The starting design was an antibody Fv modelled against the protein-export chaperone SecB from Enterobacterales, with its heavy chain (HC) and light chain (LC) lying mainly across the target's β-strands.

SecB sequence: MKINLLKNKIRSLTLTPETTPVKGKKKNIETVDAKIELNNEVYLNKKNKNLFRVKYRLHVSIPHSVIIEMEYDFDFKAEEEVDETIAQSVTLRSAVPNLVYPYIKVYVEQLMTMSGYGQIPLPFVDFNEHPLPSNTQEN

Starting Fv: VH: QVQLVQSGAEVKKPGASVKVSCKAFGYTPFTYKMHWVRQAPGQGLEWVGWIIIKLDKTNYAQKFQGRVTMTRDTSISTAYMELSRLRSDDTAVYYCARSFGRPQAPGEFDYWGQGTMVTVSS VL: DIQMTQSPSSVSASVGDRVTIACRASQSIDEELNWYQQRPGKAPQLLIYAADWFKSGVPSRFSGSGSGTDFTLTINSLQPEDFATYYCQQMLSYPVTFGGGTKLEIK

In silico complex, binder last:
């Protein structure tokens, strides 16, 4: 299904120093194990059933350095009407993240560099090969 | 699956304190605010404040400043709300509710606990 | 503080009716408004996020509209399970404030 990005908006962005002491037997922080978590929630629009909003949440934790958390809303227009099944679709698990992640990656990398935490690149991800898990949470 | 489970109902006398717990089930790496919202019988919803469990950071509604204390136990993913110097108009169901996002702005409350009835009577 | 005024405070309607609930903010909150449904004896549940975006699983008969200060929640073709109290909530600034609620009673 073809989709177009209409607009995007950061809802929340935080950067928090991570002050956990470095273990005495290891001091090479260039090779730190960054932990990256990304999930989403999908919202539908009654007035225009071709529109949907995806809220992305990102958590990046770099030990002894920084924690970055972001909420980022992305509004899309689909060629076809969408319904609640989009949450489990390949569109949401692969196509949308492939469009969205470059925005997130660039933003986080620039934020870290400009904030004095160094140039720590986030990985390239092909969501066609590594689809996001389906979001079935509705309670 | 996210679930918020609260402690059981409490009956207190005026002047006493009450401590309500809210345990969060379901893993999330994301920092979230645990809000407390109360509802007196037959009345609407009133925001009490929030705590960020990971940061031990709090924000209280002005009405409750000086009477409410929110704490947490990170080892069991539990938030607590203690309200002191109770009076009869504190009788309400107290809900915990979660929102993500930065501390400076409210968010949507995507999950709620089942509620804890607190009754203040002589 | 941003005051949220909800109307009507209660409404009685029949199955199949169309019901509209209004919420007014004391100042512009752009689209920063949520709607919750609270069934008797239960906690509130998020129904609509940011004025007119709704979660998966919310029936299509629910819709939201508005921006700035004036918002509406509409239920088309009312069903028995829609018997509940509905609250609006602004998410622009602290303190978090809710509308006074609208109790929907099914005849």
């Amino acid at each position: 299904m073809k989709i177009n990005l209409l607009k995007n908006k950061i809802r929340s962005l935080t950067l928090t120093p991570e002050t956990t002491p470095v273990k005495g037997k290891k001091k090479n922080i260039e090779t730190v194990d960054a932990k990256i978590e990304l999930n989403n929630e999908v919202y539908l629009n009654k007035k225009n059933k071709n529109l949907f909003r995806v809220k992305y949440r990102l958590h990046v934790s770099i030990p002894h350095s920084v924690i970055i958390e972001m909420e980022y809303d992305f509004d899309f227009k689909a060629e076809e009407e969408v319904d609640e099944t989009i949450a489990q679709s390949v569109t949401l698990r692969s196509a949308v993240p492939n469009l969205v992640y470059p925005y997130i990656k660039v933003y986080v990398e620039q934020l870290m560099t400009m904030s004095g935490y160094g140039q720590i690149p986030l990985p390239f991800v092909d969501f066609n090969e590594h689809p996001l898990p389906s979001n079935t949470q509705e309670n | 699956q996210v679930q918020l489970v609260q402690s059981g109902a409490e009956v207190k006398k005026p002047g006493a304190s009450v401590k309500v717990s809210c345990k969060a089930f379901g893993y999330t790496p994301f920092t979230y605010k645990m809000h407390w919202v109360r509802q007196a019988p037959g009345q609407g919803l009133e925001w009490v404040g929030w705590i960020i469990i990971k940061l031990d950071k709090t924000n209280y509604a002005q009405k409750f400043q000086g009477r409410v204390t929110m704490t947490r136990d990170t080892s069991i993913s539990t938030a607590y709300m203690e309200l002191s110097r109770l009076r009869s108009d504190d009788t309400a169901v107290y809900y915990c509710a979660r929102s993500f996002g930065r501390p400076q702005a409210p968010g949507e409350f995507d999950y709620w606990g089942q509620g804890t009835m607190v009754t203040v009577s002589s | 503080d941003i005051q949220m005024t909800q109307s009507p405070s209660s409404v009685s309607a029949s199955v199949g009716d169309r019901v509209t609930i209004a919420c007014r903010a004391s100042q512009s909150i752009d689209e920063e408004l949520n709607w919750y449904q609270q069934r008797p004896g239960k906690a509130p549940q998020l129904l609509i996020y940011a004025a007119d975006w709704f979660k998966s699983g919310v029936p299509s008969r629910f819709s939201g509209s508005g921006s700035g200060t004036d918002f509406t929640l509409t239920i088309n073709s009312l069903q028995p399970e829609d018997f509940a109290t509905y609250y609006c909530q602004q998410m622009l600034s602290y303190p978090v404030t809710f509308g006074g609620g609208t109790k929907l009673e099914i005849k």

Numbering runs sequentially along each chain; binder residues carry HC or LC, and all others belong to SecB. CDR-H1 rested against Glu37, His59 and Glu69, CDR-H3 reached Ser12 and Arg57, and CDR-L2 ran alongside Tyr43 through Lys46. Binding was never measured; every structure and outcome here is a computed prediction. Each design was compared with the baseline, the best design up to that point.

The first change was HC Phe100Thr/LC Glu32Arg, and the predicted verdict was destabilizing for binding. HC Phe100 had lain against Arg57, while LC Glu32 formed a salt bridge with Arg11. The variant could not be placed reliably. A smaller packing surface and two facing arginines were both plausible costs.

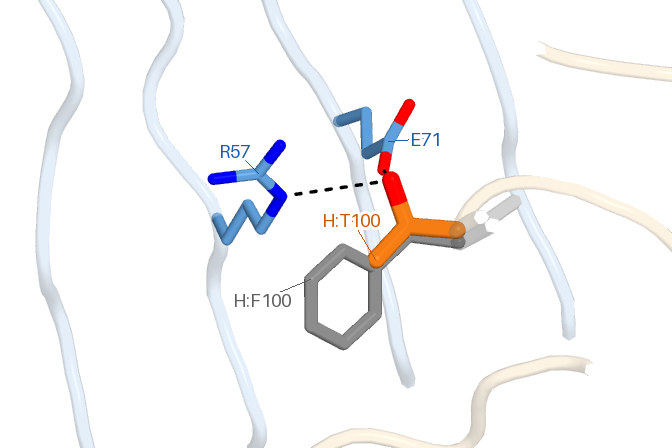
HC Phe100Thr, with the old side chain gray, the new one orange, and SecB Arg57 and Glu71 blue. Here and below, any dashes link polar atoms that lie close in one sampled model; the text follows the consensus of the predictions, so the two can differ.

Next came HC Glu108Val/LC Glu32Arg, predicted to reduce binding. The glutamates had paired with Arg57 and Arg11, respectively. No dependable pose emerged, but losing both salt bridges probably outweighed any relief of repulsion between HC Glu108 and Glu41.

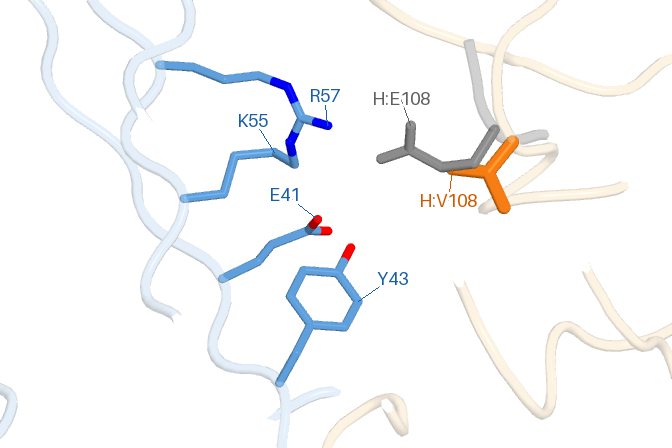
HC Glu108Val beside SecB Glu41, Tyr43, Lys55 and Arg57.

With HC Tyr111Arg/LC Tyr49His, computed binding came out weaker than the baseline's. HC Tyr111 had touched Asn139. The framework residue LC Tyr49 had hydrogen-bonded to Arg11, Lys55 and Asp73 while leaning on Tyr43. Histidine may have been too short for that network, although the pose was uncertain and either swap could have been responsible.

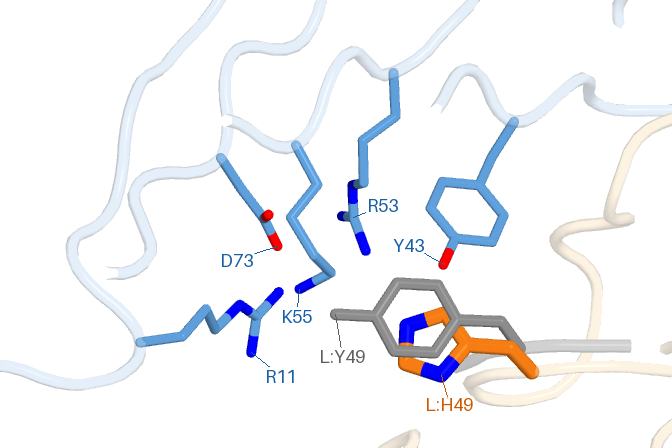
LC Tyr49His among SecB Arg11, Tyr43, Lys55 and Asp73.

For HC Glu108Trp/LC Trp53Phe, the modelled verdict was destabilizing. LC Trp53 had covered a broad patch formed by Tyr43, Leu44, Asn45, Leu51, Phe52, Arg53 and Asp75. Phenylalanine offers less surface, and tryptophan at HC 108 cannot form a salt bridge with Arg57. Without a trustworthy pose, both explanations remained inferences.

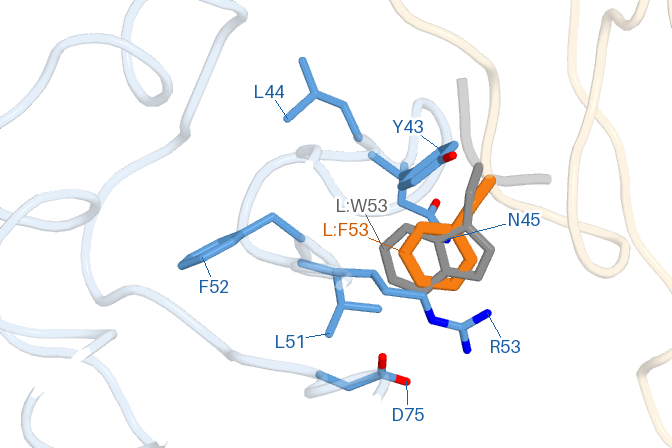
LC Trp53Phe at the SecB patch around Tyr43, Leu51 and Arg53.

LC Tyr49Arg, examined alone, was predicted to reduce binding. Its placement was unresolved, but the swap exchanged a hydrogen-bonding aromatic ring for a positive charge where Arg11 and Lys55 would probably repel it.

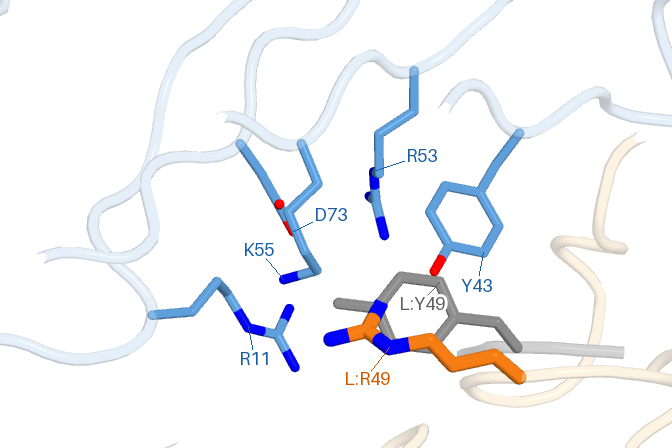
LC Tyr49Arg near SecB Arg11, Arg53, Lys55 and Asp73.

With HC Pro29His/HC Glu108His, predicted binding was weaker than for the baseline. HC Pro29 had nestled against Glu37 and His59, its backbone hydrogen-bonded to the latter. The model settled on no clear arrangement; disturbing that fit or removing the acidic partner of Arg57 could each have mattered.

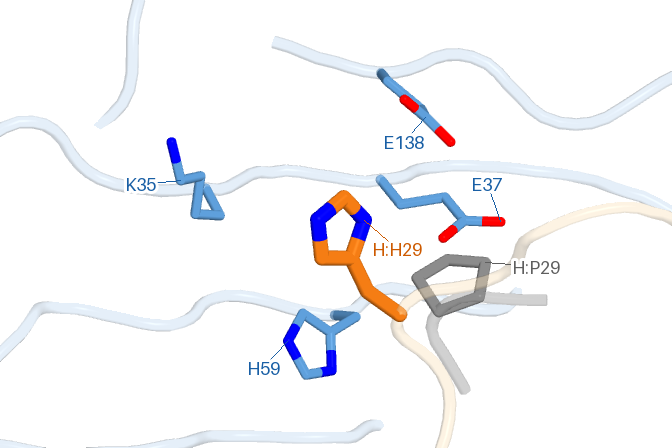
HC Pro29His beside SecB Glu37 and His59.

The change LC Asp52Ser/LC Ser56Trp was computed to be neutral for binding. LC Ser52 kept a hydrogen bond to Asn45, though the backbone bond disappeared. LC Trp56 reached Glu84, Ala87 and Thr136, where serine had made little contact, and LC Ser65 bonded to Lys47. Added contact brought no net benefit, so the starting design remained the baseline.

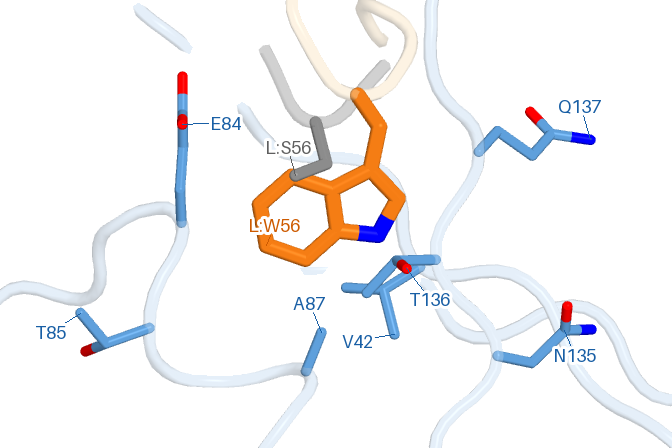
LC Ser56Trp near SecB Val42, Glu84, Ala87 and Thr136.

For LC Phe54Leu, the predicted call was enhanced binding. Leucine gave up the ring's packing against Leu44, Asn45 and Lys46 but preserved the backbone-to-backbone hydrogen bond with Leu44. A similar bond appeared between LC Ser56 and Val42, suggesting that the smaller side chain let the loop align better with the target strand. This design became the baseline.

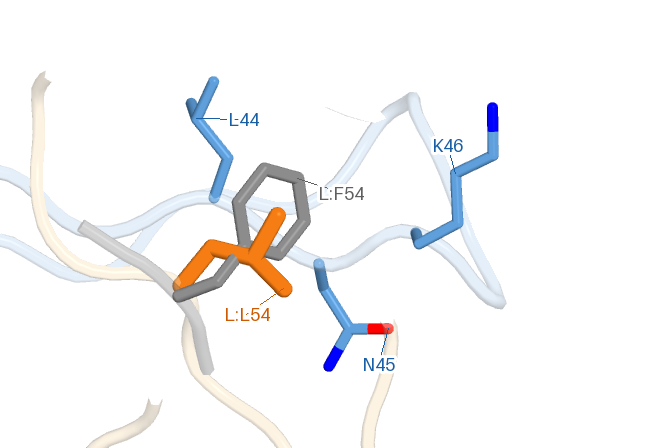
LC Phe54Leu alongside SecB Leu44, Asn45 and Lys46.

With LC Glu32Gln/LC Trp53Asp, modelled binding came out far weaker than the baseline's. No reliable complex was obtained. Glutamine removed the charge that had paired with Arg11, and a small, charged aspartate was presumably a poor substitute for tryptophan's broad ring.

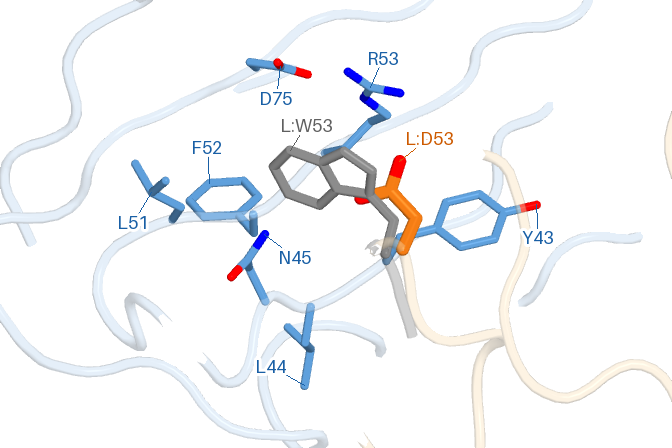
LC Trp53Asp laid onto the earlier design's pose, near SecB Tyr43, Arg53 and Asp75.

The next change, HC Gly101Arg/LC Asp52Glu, was predicted to be strongly stabilizing. Where glycine had only grazed the target, HC Arg101 made a backbone hydrogen bond to Ser12, as HC Arg102 lost its own. HC Phe100 gained packing against Met70 and Glu71, and HC Glu108 no longer sat close to Glu41. LC Glu52, however, lost the aspartate's bonds to Asn45. A better-seated CDR-H3 may explain the gain, and both swaps were carried forward.

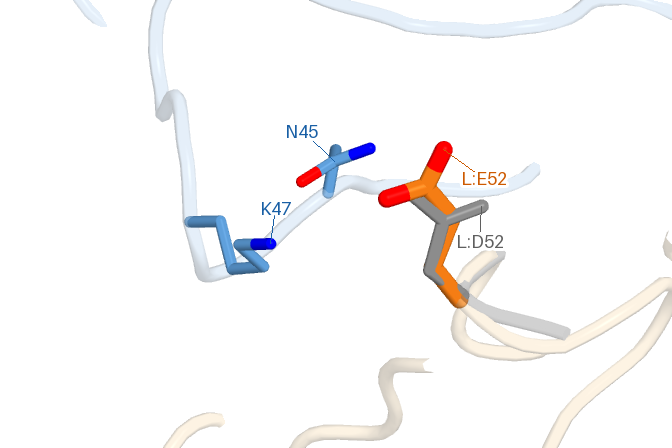
LC Asp52Glu beside SecB Asn45 and Lys47.

HC Arg101Ser came next and did essentially nothing to predicted binding. Serine only brushed Ser12, while LC Glu52 picked up a hydrogen bond to Asn45. The arginine side chain therefore seemed dispensable; the earlier gain could have come from replacing flexible glycine, from LC Glu52, or from both. The baseline kept HC Arg101.

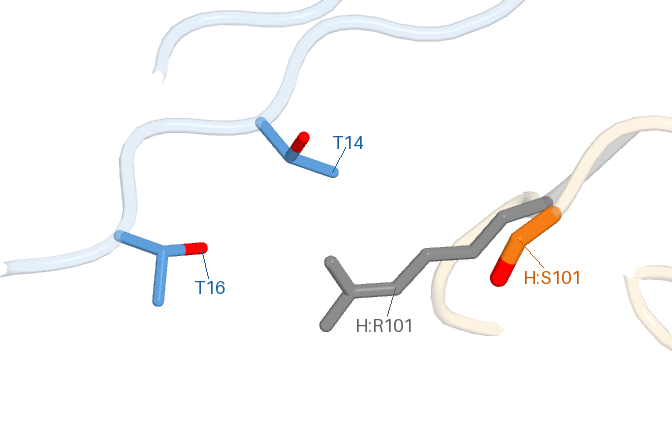
HC Arg101Ser near SecB Thr14 and Thr16.

With HC Thr31Lys/LC Trp53Glu, expected binding fell far below the baseline's. HC Thr31 had held Glu69 through backbone and side-chain hydrogen bonds, a geometry that lysine might not reproduce despite its complementary charge. Glutamate at LC 53 removed aromatic surface and perhaps repelled Asp75. The pose was too uncertain to distinguish these effects.

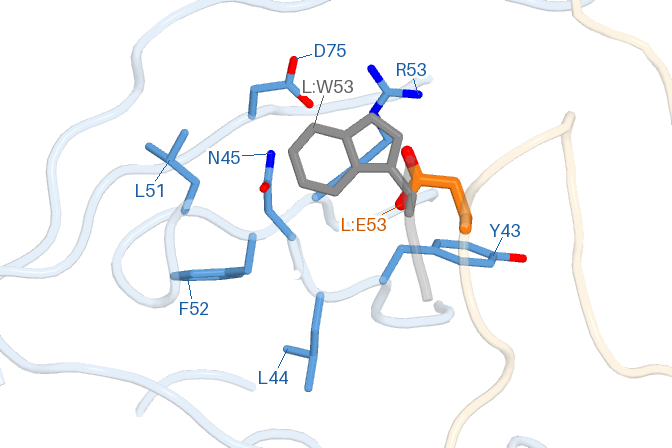
LC Trp53Glu among SecB Tyr43, Leu51, Arg53 and Asp75.

For HC Phe100Asn, the computed verdict was neutral. Asparagine lost contact with Met70 but stayed against Arg57 and Glu71 and hydrogen-bonded to both. Elsewhere, LC Glu31 gained a salt bridge with Arg53, while HC Glu108 lost its bridge with Arg57. Polar contacts apparently compensated for the ring, and the baseline stood.

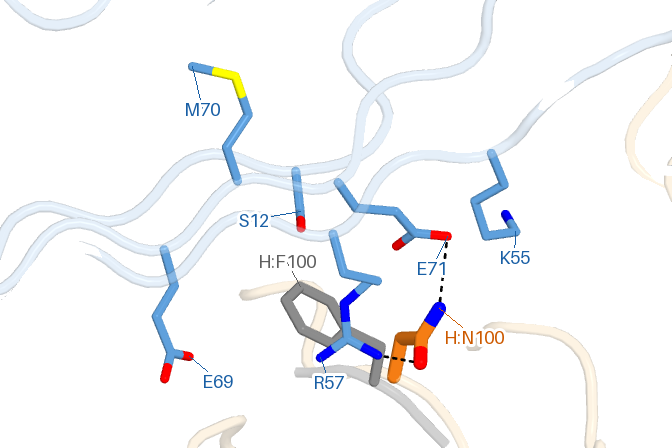
HC Phe100Asn beside SecB Arg57, Met70 and Glu71.

The predicted call on HC Thr31Pro/LC Glu52Thr was sharply reduced binding. Proline, which has neither a backbone NH nor a hydroxyl, touched His59 and Glu69 without threonine's hydrogen bonds. Neighbouring HC Pro29 lost its hold on Glu37 and His59, although HC Thr28 and HC Phe30 found new contacts. LC 52 made little contact before or after, so the rearranged CDR-H1 was the likelier cause, though it was not tested separately.

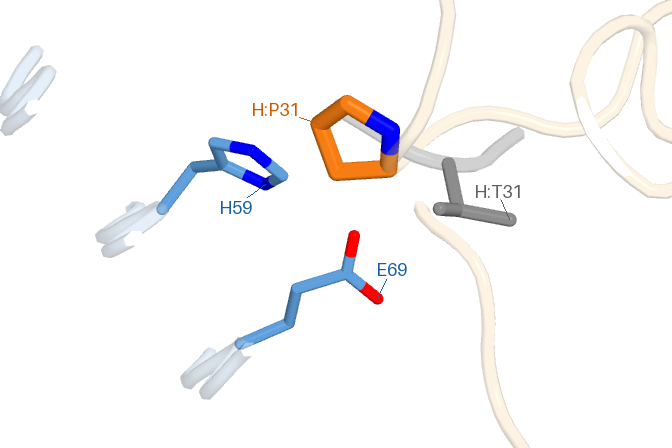
HC Thr31Pro next to SecB His59 and Glu69.

With HC Pro29Lys/HC Arg102Asn, modelled binding came out stronger than the baseline's. HC Lys29 kept the packing against Glu37 and His59, without the backbone bond, and brought a positive charge toward an acidic residue. HC Asn102 gave up a salt bridge with Glu71 but removed a like charge near Arg11 and Lys55, and bonded to the Arg11 backbone. HC Tyr32 also gained a hydrogen bond to Arg57. Both swaps entered the baseline.

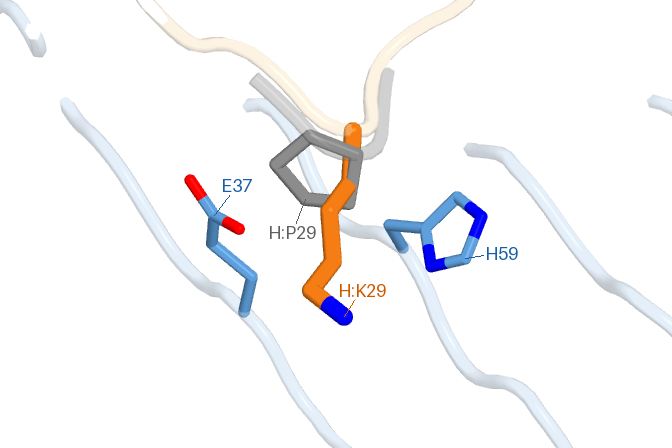
HC Pro29Lys beside SecB Glu37 and His59.

For LC Trp53Ile/LC Leu54Tyr, the computed verdict was strongly destabilizing. The complex could not be modelled with confidence. Isoleucine, though hydrophobic, probably could not span the patch that tryptophan had covered, and tyrosine returned a bulky ring to the position whose backbone paired with Leu44. Neither swap was kept.

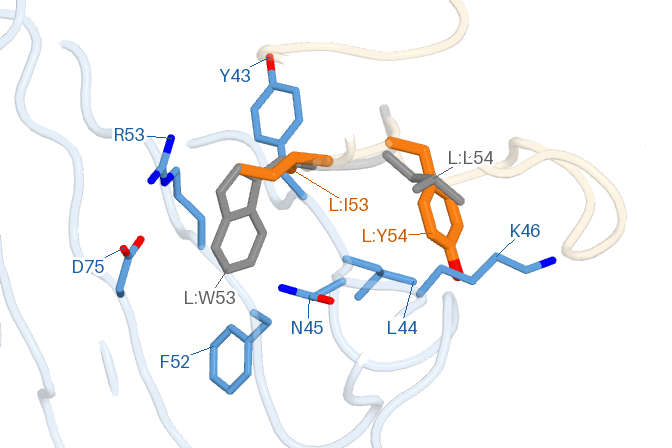
LC Trp53Ile/LC Leu54Tyr near SecB Tyr43, Leu44, Lys46 and Arg53.

The change HC Asn102Arg left predicted binding about the same. Arginine recovered its salt bridge with Glu71 along with its proximity to Arg11 and Lys55, effects that may have cancelled. Because this design retained HC Lys29, it pointed to that lysine as the main source of the gain from HC Pro29Lys/HC Arg102Asn. HC Asn102 stayed in the baseline.

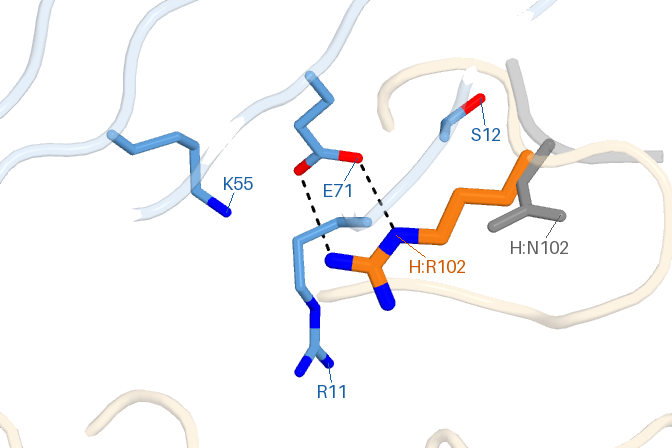
HC Asn102Arg among SecB Arg11, Ser12, Lys55 and Glu71.

The best design overall carried HC Pro29Lys/HC Gly101Arg/HC Arg102Asn/LC Asp52Glu/LC Phe54Leu. It ranked far above the start in predicted binding, and its interface was modelled with confidence.

Final Fv: VH: QVQLVQSGAEVKKPGASVKVSCKAFGYTKFTYKMHWVRQAPGQGLEWVGWIIIKLDKTNYAQKFQGRVTMTRDTSISTAYMELSRLRSDDTAVYYCARSFRNPQAPGEFDYWGQGTMVTVSS VL: DIQMTQSPSSVSASVGDRVTIACRASQSIDEELNWYQQRPGKAPQLLIYAAEWLKSGVPSRFSGSGSGTDFTLTINSLQPEDFATYYCQQMLSYPVTFGGGTKLEIK

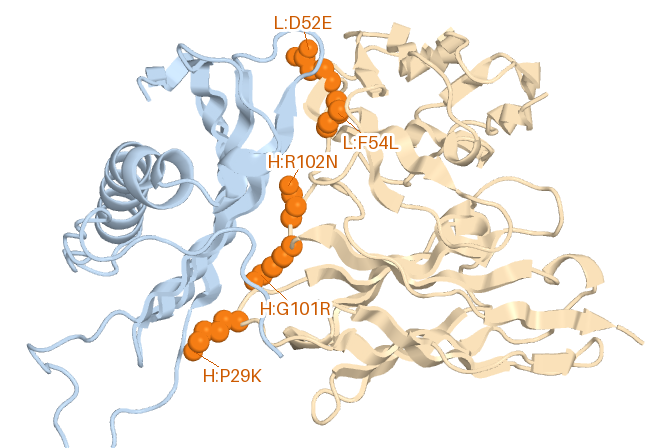
The whole final complex, with SecB pale blue, the Fv pale orange, and side chains that differ from the start as orange spheres.

On the light chain, the predictions favor a broad aromatic ring at LC Trp53, covering the patch around Tyr43 and Arg53. Every design that replaced it fared worse, although each carried a second swap. They also favor LC Tyr49 for its hydrogen bonds to Arg11, Lys55 and Asp73, and leucine over phenylalanine at LC 54, where the backbone pairs with Leu44. Acidic side chains at LC 32 and HC 108 appear to suit the basic surface formed by Arg11, Lys55 and Arg57.

In CDR-H1, the predictions favor HC Lys29 near Glu37 and HC Thr31 bonded to Glu69; HC Phe30 packed widely between them but was never varied. CDR-H3 was more tolerant, accepting phenylalanine or asparagine at HC 100, arginine or serine at HC 101, and asparagine or arginine at HC 102. The modelled results argue against positive charge at LC 32 or LC 49, a smaller side chain at LC 53, loss of the acid at HC 108, and swaps that remove the hydrogen bonds of HC Thr31.